User: The target is the putative pre-16S rRNA nuclease from the Parcubacteria group.

Target sequence: MTDVKILAIDFGQKNIGLAVSNQNETIAFPHSVLTNDRQLLRNLEKIVSTEGVEKIVLGESLYKKNTKNNEQLIQFKQELTQRLNLPIDCEDELLTSEAIRAIKPQTKKHRHDLAAMLILEAYLKRKHN

Starting nanobody: QVQLQESGGGLVQAGESLRLSCAASGGTRDILFTGWFRQAPGKEREFVASIMGLTGVTYAMDFVKGRFTISRDNSKNTLYLQMNSLKPEDTAVYYCAAIVLVEVGGKNKAAFYWGQGTQVTVSS

In silico complex, binder last:
Amino acid sequence: MTDVKILAIDFGQKNIGLAVSNQNETIAFPHSVLTNDRQLLRNLEKIVSTEGVEKIVLGESLYKKNTKNNEQLIQFKQELTQRLNLPIDCEDELLTSEAIRAIKPQTKKHRHDLAAMLILEAYLKRKHN
Amino acid sequence: QVQLQESGGGLVQAGESLRLSCAASGGTRDILFTGWFRQAPGKEREFVASIMGLTGVTYAMDFVKGRFTISRDNSKNTLYLQMNSLKPEDTAVYYCAAIVLVEVGGKNKAAFYWGQGTQVTVSS
Repeated sequence: MTDVKILAIDFGQKNIGLAVSNQNETIAFPHSVLTNDRQLLRNLEKIVSTEGVEKIVLGESLYKKNTKNNEQLIQFKQELTQRLNLPIDCEDELLTSEAIRAIKPQTKKHRHDLAAMLILEAYLKRKHN
Repeated sequence: QVQLQESGGGLVQAGESLRLSCAASGGTRDILFTGWFRQAPGKEREFVASIMGLTGVTYAMDFVKGRFTISRDNSKNTLYLQMNSLKPEDTAVYYCAAIVLVEVGGKNKAAFYWGQGTQVTVSS
């Protein structure tokens, strides 16, 4: 059974960071930053299809924990599962508070795709460790 | 456990070049990210450029694109920042940083390590 292409998502309230793996799951590439709006799931469907993605890794490395934000992430996971019908693994609590602070001063777009790359890099290291 | 030590800073004139080095030691096999940050007087620390630990994919911020090049020599566990066409606005303390995958309480976490910094001063 061959490895599959993985899409990592850094979920944020306003922006969503994306990174993709190569087919062999040895390399992570930045893909894009999407706006968290009504077109999000449609845009994700297009990306999944175009890139040949077969697994999703979901994280919230730049999104502060609180009750409201947790509810938004849970709702997103449900919609993602229903819409895409792909396996979803979660990388919660991956980035420490210090790591989050270090990447926070970057531009909003660069923060999200960089965070998605970090999520995917960590996932790939664990999977192939 | 990862330790980072910067070198190569100094005083230069606008338009000149410097190369910063960052030697990494300790548990370097689990590095996810290495990069350069800088902090100018009275400003917050800001990201400059990075290399992903597994893929080698690089990022650089727009304000340094085309002028700064990040690279890595894995045989020496050393990260470099080649800074060309330096401007007075590049004056800052430059910090090397790494994000390392560590195990805490049976869970994997991405921990951040800083170097001590090296001063770069660009005079007009």

All structures here are computed, so every binding effect is a prediction, not a measurement.

The first candidate is R29S in CDR1, where the backbone of R29 hydrogen-bonds to target K125. Might this variant be expected to bind more poorly?

Model: No; predicted binding is similar. S29 keeps that bond, which probably makes the side chain dispensable. The starting design remains the running best.

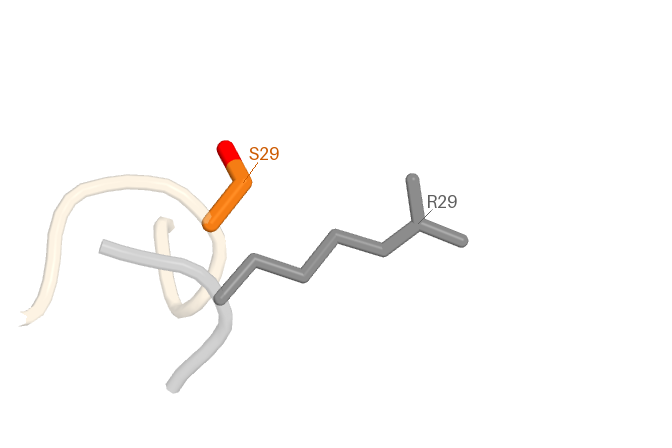
R29S, with the old side chain gray and the new orange; target residues, blue in close-ups, are too distant to appear here. Each close-up shows one of several predicted models, with close polar atoms joined by dashes; a bond that most other predictions lack is treated as absent in the text.

User: In CDR2, Y59 lies against target P30, L114 and M117 and hydrogen-bonds to D113. How does Y59R affect the thermodynamic favourability of binding?

Model: It is predicted to go down, so Y59 stays. No reliable pose emerges, but flexible, charged arginine may cover this largely nonpolar patch less well than a ring.

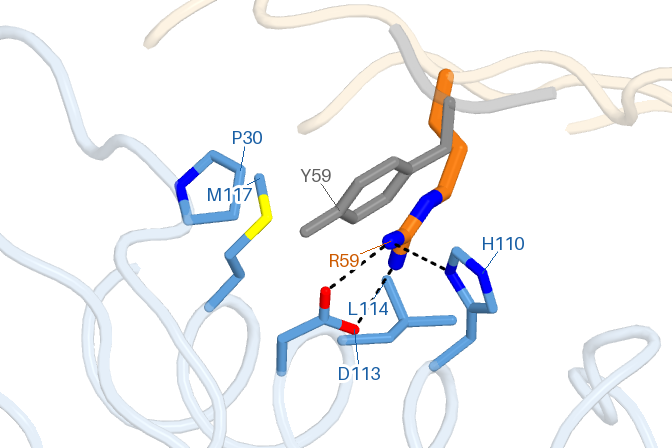
Y59R beside target P30, D113, L114 and M117.

User: V57, also in CDR2, touches target P30 and M117. Rank V57Y against the running best: which binds more strongly?

Model: The variant is predicted to be stronger and becomes the running best. Y57 keeps those contacts and reaches target F29, suggesting that the ring covers more hydrophobic surface. Binder T55 also gains packing against target E121, although binder G53 and A110 lose some backbone hydrogen bonding.

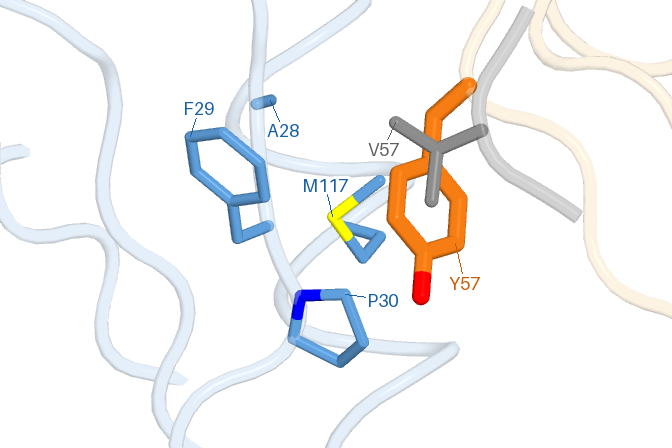
V57Y beside target F29, P30 and M117.

User: L32 in CDR1 contacts target E121, A122 and K125, while F112 in CDR3 meets target A99 and A102. What's the binding outcome of L32Y+F112G?

Model: A large predicted reduction, and neither is kept. The pose is too uncertain to read. Tyrosine might crowd the target helix, and glycine might sacrifice packing, but their effects cannot be separated.

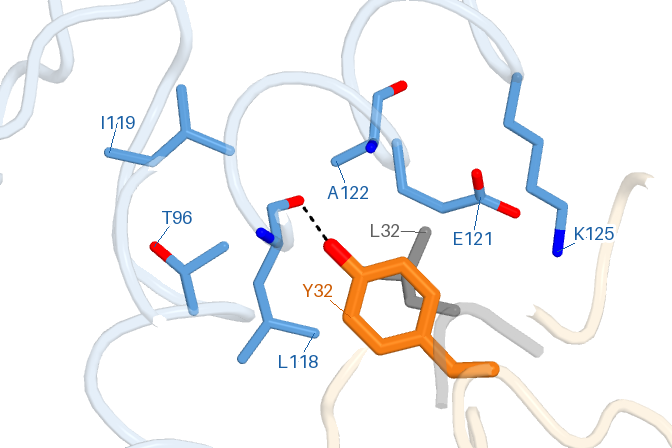
L32Y beside target L118, E121, A122 and K125.

User: Binder Y57 rests on target F29, P30 and M117. Might the Y57D variant be expected to bind more poorly?

Model: Yes, far poorer binding is expected, so Y57 stays. There is no dependable model of the complex, but a short, charged side chain would plausibly shed water at a cost while covering little of this hydrophobic patch.

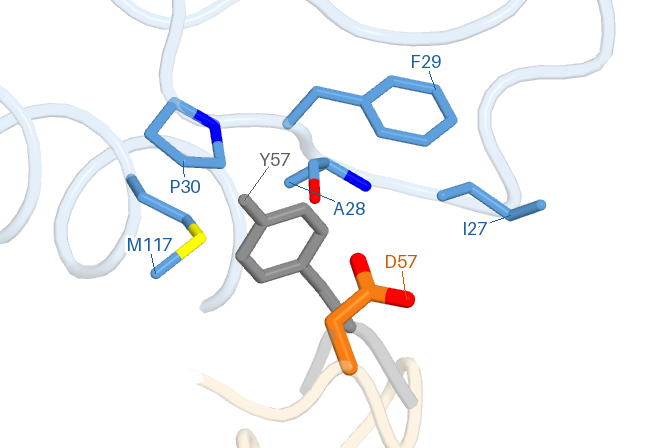
Y57D beside target F29, P30 and M117.

User: L32K alone changes the leucine lying against target E121, A122 and K125. How is the favourability of binding affected?

Model: It falls sharply in the prediction, and L32 is retained. The binder cannot be placed with confidence. Although target E121 offers an opposite charge, the site may need leucine's nonpolar shape more.

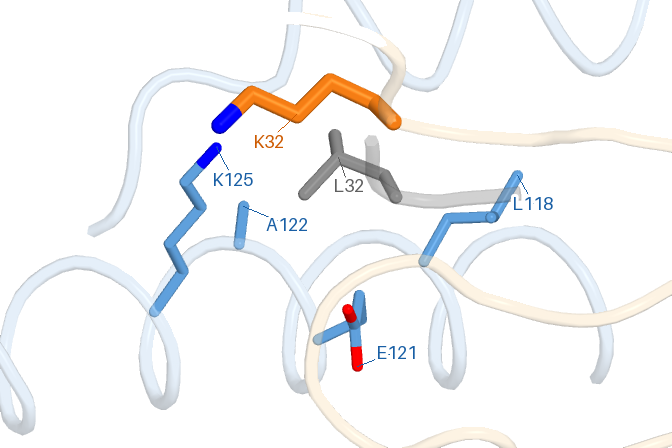
L32K beside target E121, A122 and K125.

User: M52 in CDR2 touches target L114, M117 and E121, and binder F112 touches target A99 and A102. How does M52F+F112V rank against the running best?

Model: The variant is predicted to bind far more strongly, and both replacements carry forward. F52 adds target L118 to methionine's contacts, while V112 sits against target E98 and A99. Binder Y59 and M61 now reach target P105, and binder I99 meets target A99. The ring may fill the helix face better, and valine may let CDR3 settle, but neither can be credited alone.

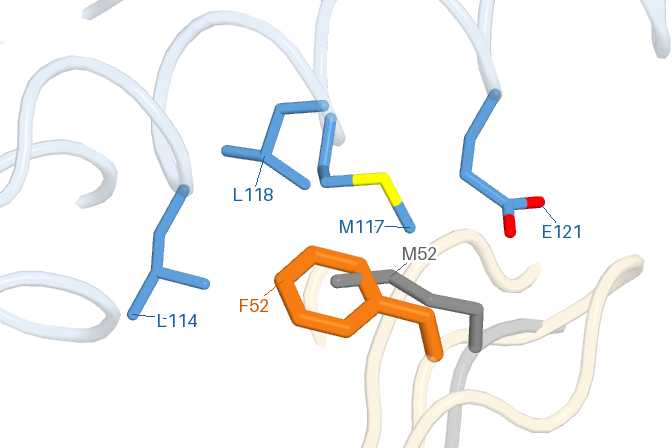
M52F beside target L114, M117, L118 and E121.

User: Binder F52 now covers target L114, M117, L118 and E121, while its neighbour G53 only grazes that glutamate. What's the binding outcome of F52Y+G53R?

Model: A predicted reduction, so the pair is dropped. Y52 trades packing on target L114 for a hydrogen bond to its backbone, R53 makes hardly any contact, and binder L101 loses target A122. Burying a hydroxyl may cost more than the bond returns, or losing glycine may strain the loop.

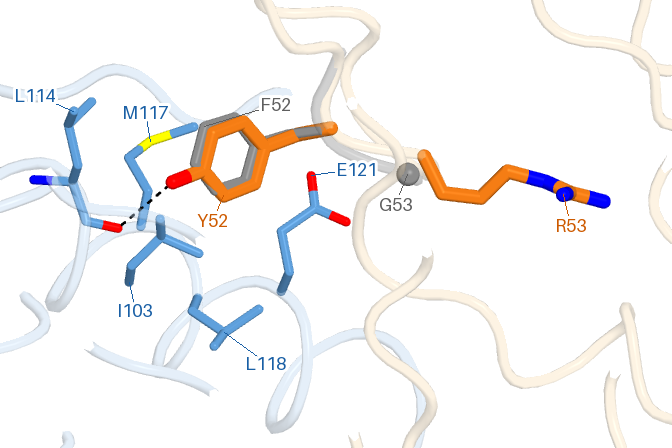
F52Y+G53R beside target L114, M117, L118 and E121.

User: Y57R replaces the ring that meets target F29, P30 and M117. Might this candidate be expected to bind more poorly?

Model: Yes, much poorer binding is expected, and Y57 remains. R57 touches the same residues, though binder Y59 loses target P105. The contacts hardly explain so large a drop; possibly this patch tolerates charge of either sign poorly.

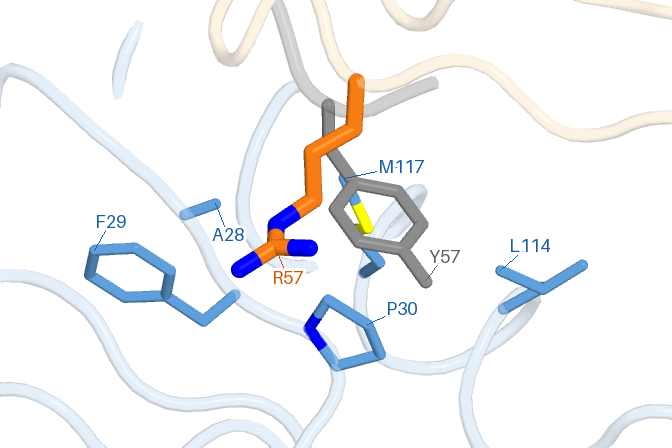
Y57R beside target F29, P30 and M117.

User: T55 in CDR2 contacts target I27, A28 and E121, hydrogen-bonding to the last. A110 in CDR3 touches target L94 and bonds through its backbone to L94 and T96. How does T55S+A110L affect the favourability of binding?

Model: It is essentially unaffected in the prediction, so the running best stands. Those hydrogen bonds survive. S55 loses packing on target I27 and E121 but bonds to the backbone of A28, while L110 reaches target A99 and L118. Gains and losses may balance.

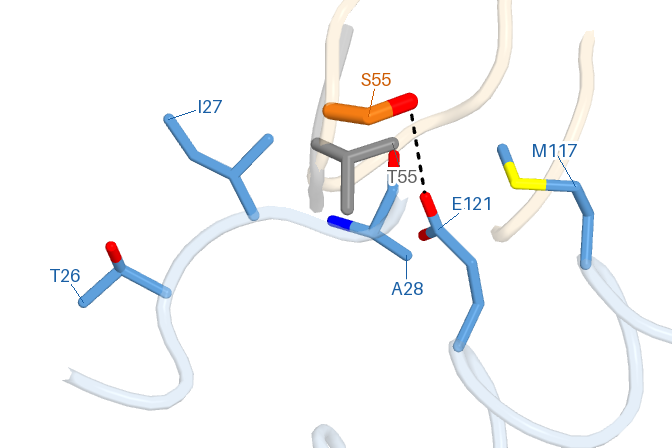
T55S beside target I27, A28 and E121.

User: Binder L32 currently sits against target E121 and A122. Rank L32F against the running best: which binds more strongly?

Model: The running best, by a wide predicted margin, so it stays. F32 adds target L118, but binder A110 loses its packing on target L94 and its bond to T96. The bulkier ring may shift the binder enough to disturb CDR3, despite gaining contacts.

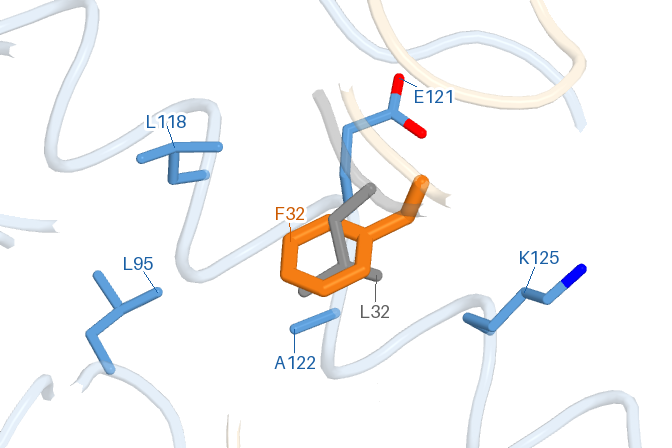
L32F beside target L118, E121 and A122.

User: L54 in CDR2 touches target L124, and its backbone bonds to target E121. What's the binding outcome of L54R?

Model: No meaningful shift is predicted, and L54 is kept. R54 preserves both interactions, reaches target H128 and hydrogen-bonds to the backbone of target E25. These additions may be too exposed to water to contribute much.

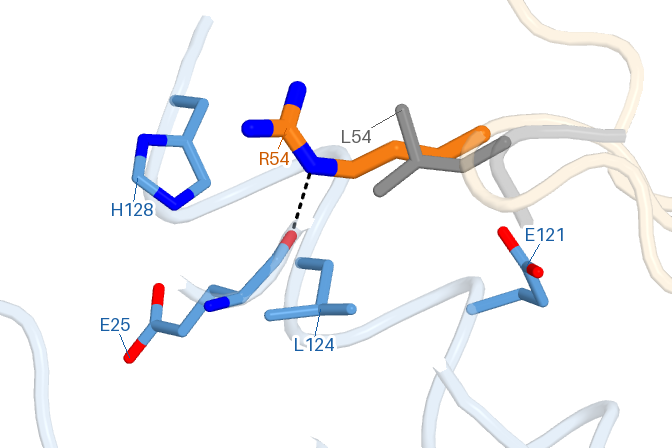
L54R beside target E25, E121, L124 and H128.

User: In CDR1, L32 meets target E121 and A122, and F33 meets target I103. Might L32I+F33V be expected to bind more poorly?

Model: Yes, poorer binding is expected, so neither carries forward. I32 contacts target L118 and K125 instead, V33 still touches target I103, and binder A110 loses packing on target L94. Altered branching at 32 or lost bulk at 33 could be responsible.

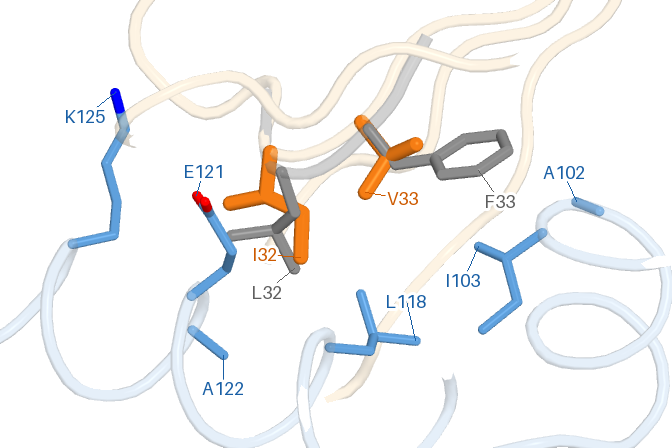
L32I+F33V beside target I103, L118, E121, A122 and K125.

User: A110L alone enlarges the alanine that touches target L94 and hydrogen-bonds to L94 and T96. How is the favourability of binding affected?

Model: It is predicted to stay about level, leaving A110 in place. L110 keeps those interactions and adds target A99 and L118, while binder Y59 loses target P105. The backbone bonds probably matter more here than side-chain size.

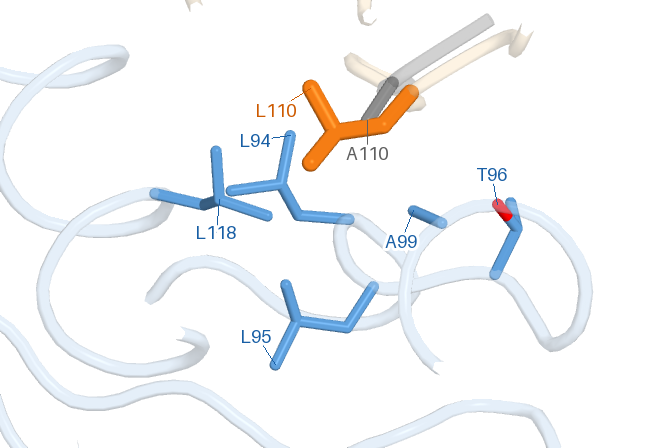
A110L beside target L94, T96, A99 and L118.

User: Binder Y57 covers target F29, P30 and M117, and binder V112 touches target E98 and A99. How does Y57F+V112P rank against the running best?

Model: The running best is predicted to bind more strongly and is retained. F57 loses target M117, whereas P112 keeps valine's contacts. The hydroxyl may help position the ring, or proline may constrain CDR3 unfavourably; this pair cannot distinguish the two.

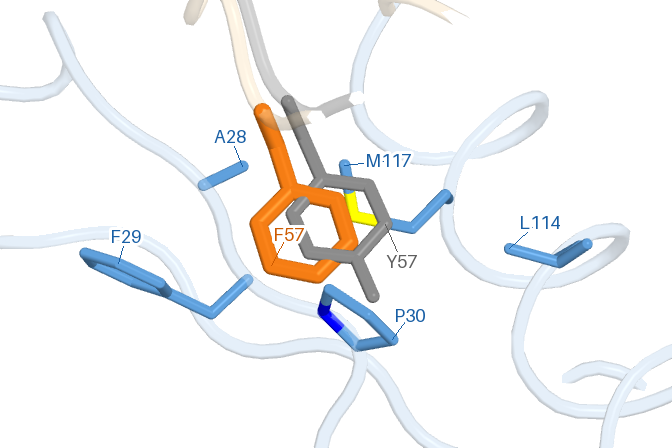
Y57F beside target F29, P30 and M117.

User: Which design is best overall?

Model: The one carrying V57Y+M52F+F112V, which has a confidently modelled interface and is predicted to bind far better than the start.

Final sequence: QVQLQESGGGLVQAGESLRLSCAASGGTRDILFTGWFRQAPGKEREFVASIFGLTGYTYAMDFVKGRFTISRDNSKNTLYLQMNSLKPEDTAVYYCAAIVLVEVGGKNKAAVYWGQGTQVTVSS

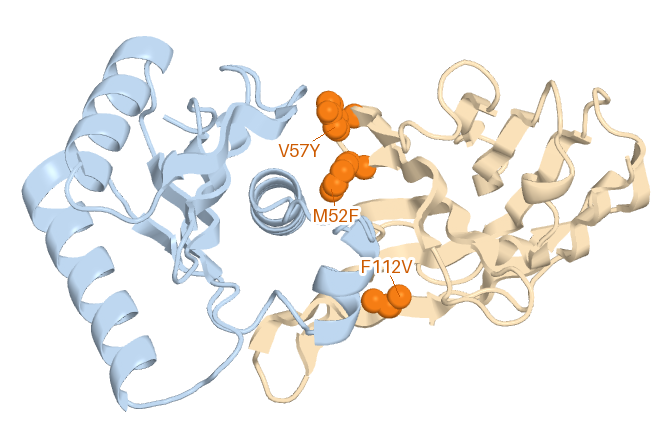
The final complex, with the target pale blue, the binder pale orange and the side chains changed by V57Y+M52F+F112V as orange spheres.

User: What does this target want from a binder?

Model: The predictions favour uncharged aromatic side chains in CDR2: tyrosine at 57 against target F29, P30 and M117, tyrosine at 59 near target L114, and phenylalanine at 52 across the target helix from L114 to E121. Support for F52 comes jointly with valine at 112, against target E98 and A99. In CDR1, they favour leucine at 32, apparently for its size and shape.

Around this core, the modelled interface has binder L54 and T55 hydrogen-bonding to target E121, the backbone of binder A110 bonding to target L94 and T96, and binder K107 and K109 forming salt bridges with target E93, though those lysines are untested. Binder positions 29, 54, 55 and 110 tolerate the replacements tried, all of which preserve their hydrogen bonds.

The predictions argue against charge at 57, arginine at 59, and lysine or an aromatic ring at 32. They also disfavour F52Y+G53R, L32I+F33V and Y57F+V112P as pairs. Extra contacts alone do not ensure better predicted binding; matching the shape and nonpolar character of the core appears to matter more.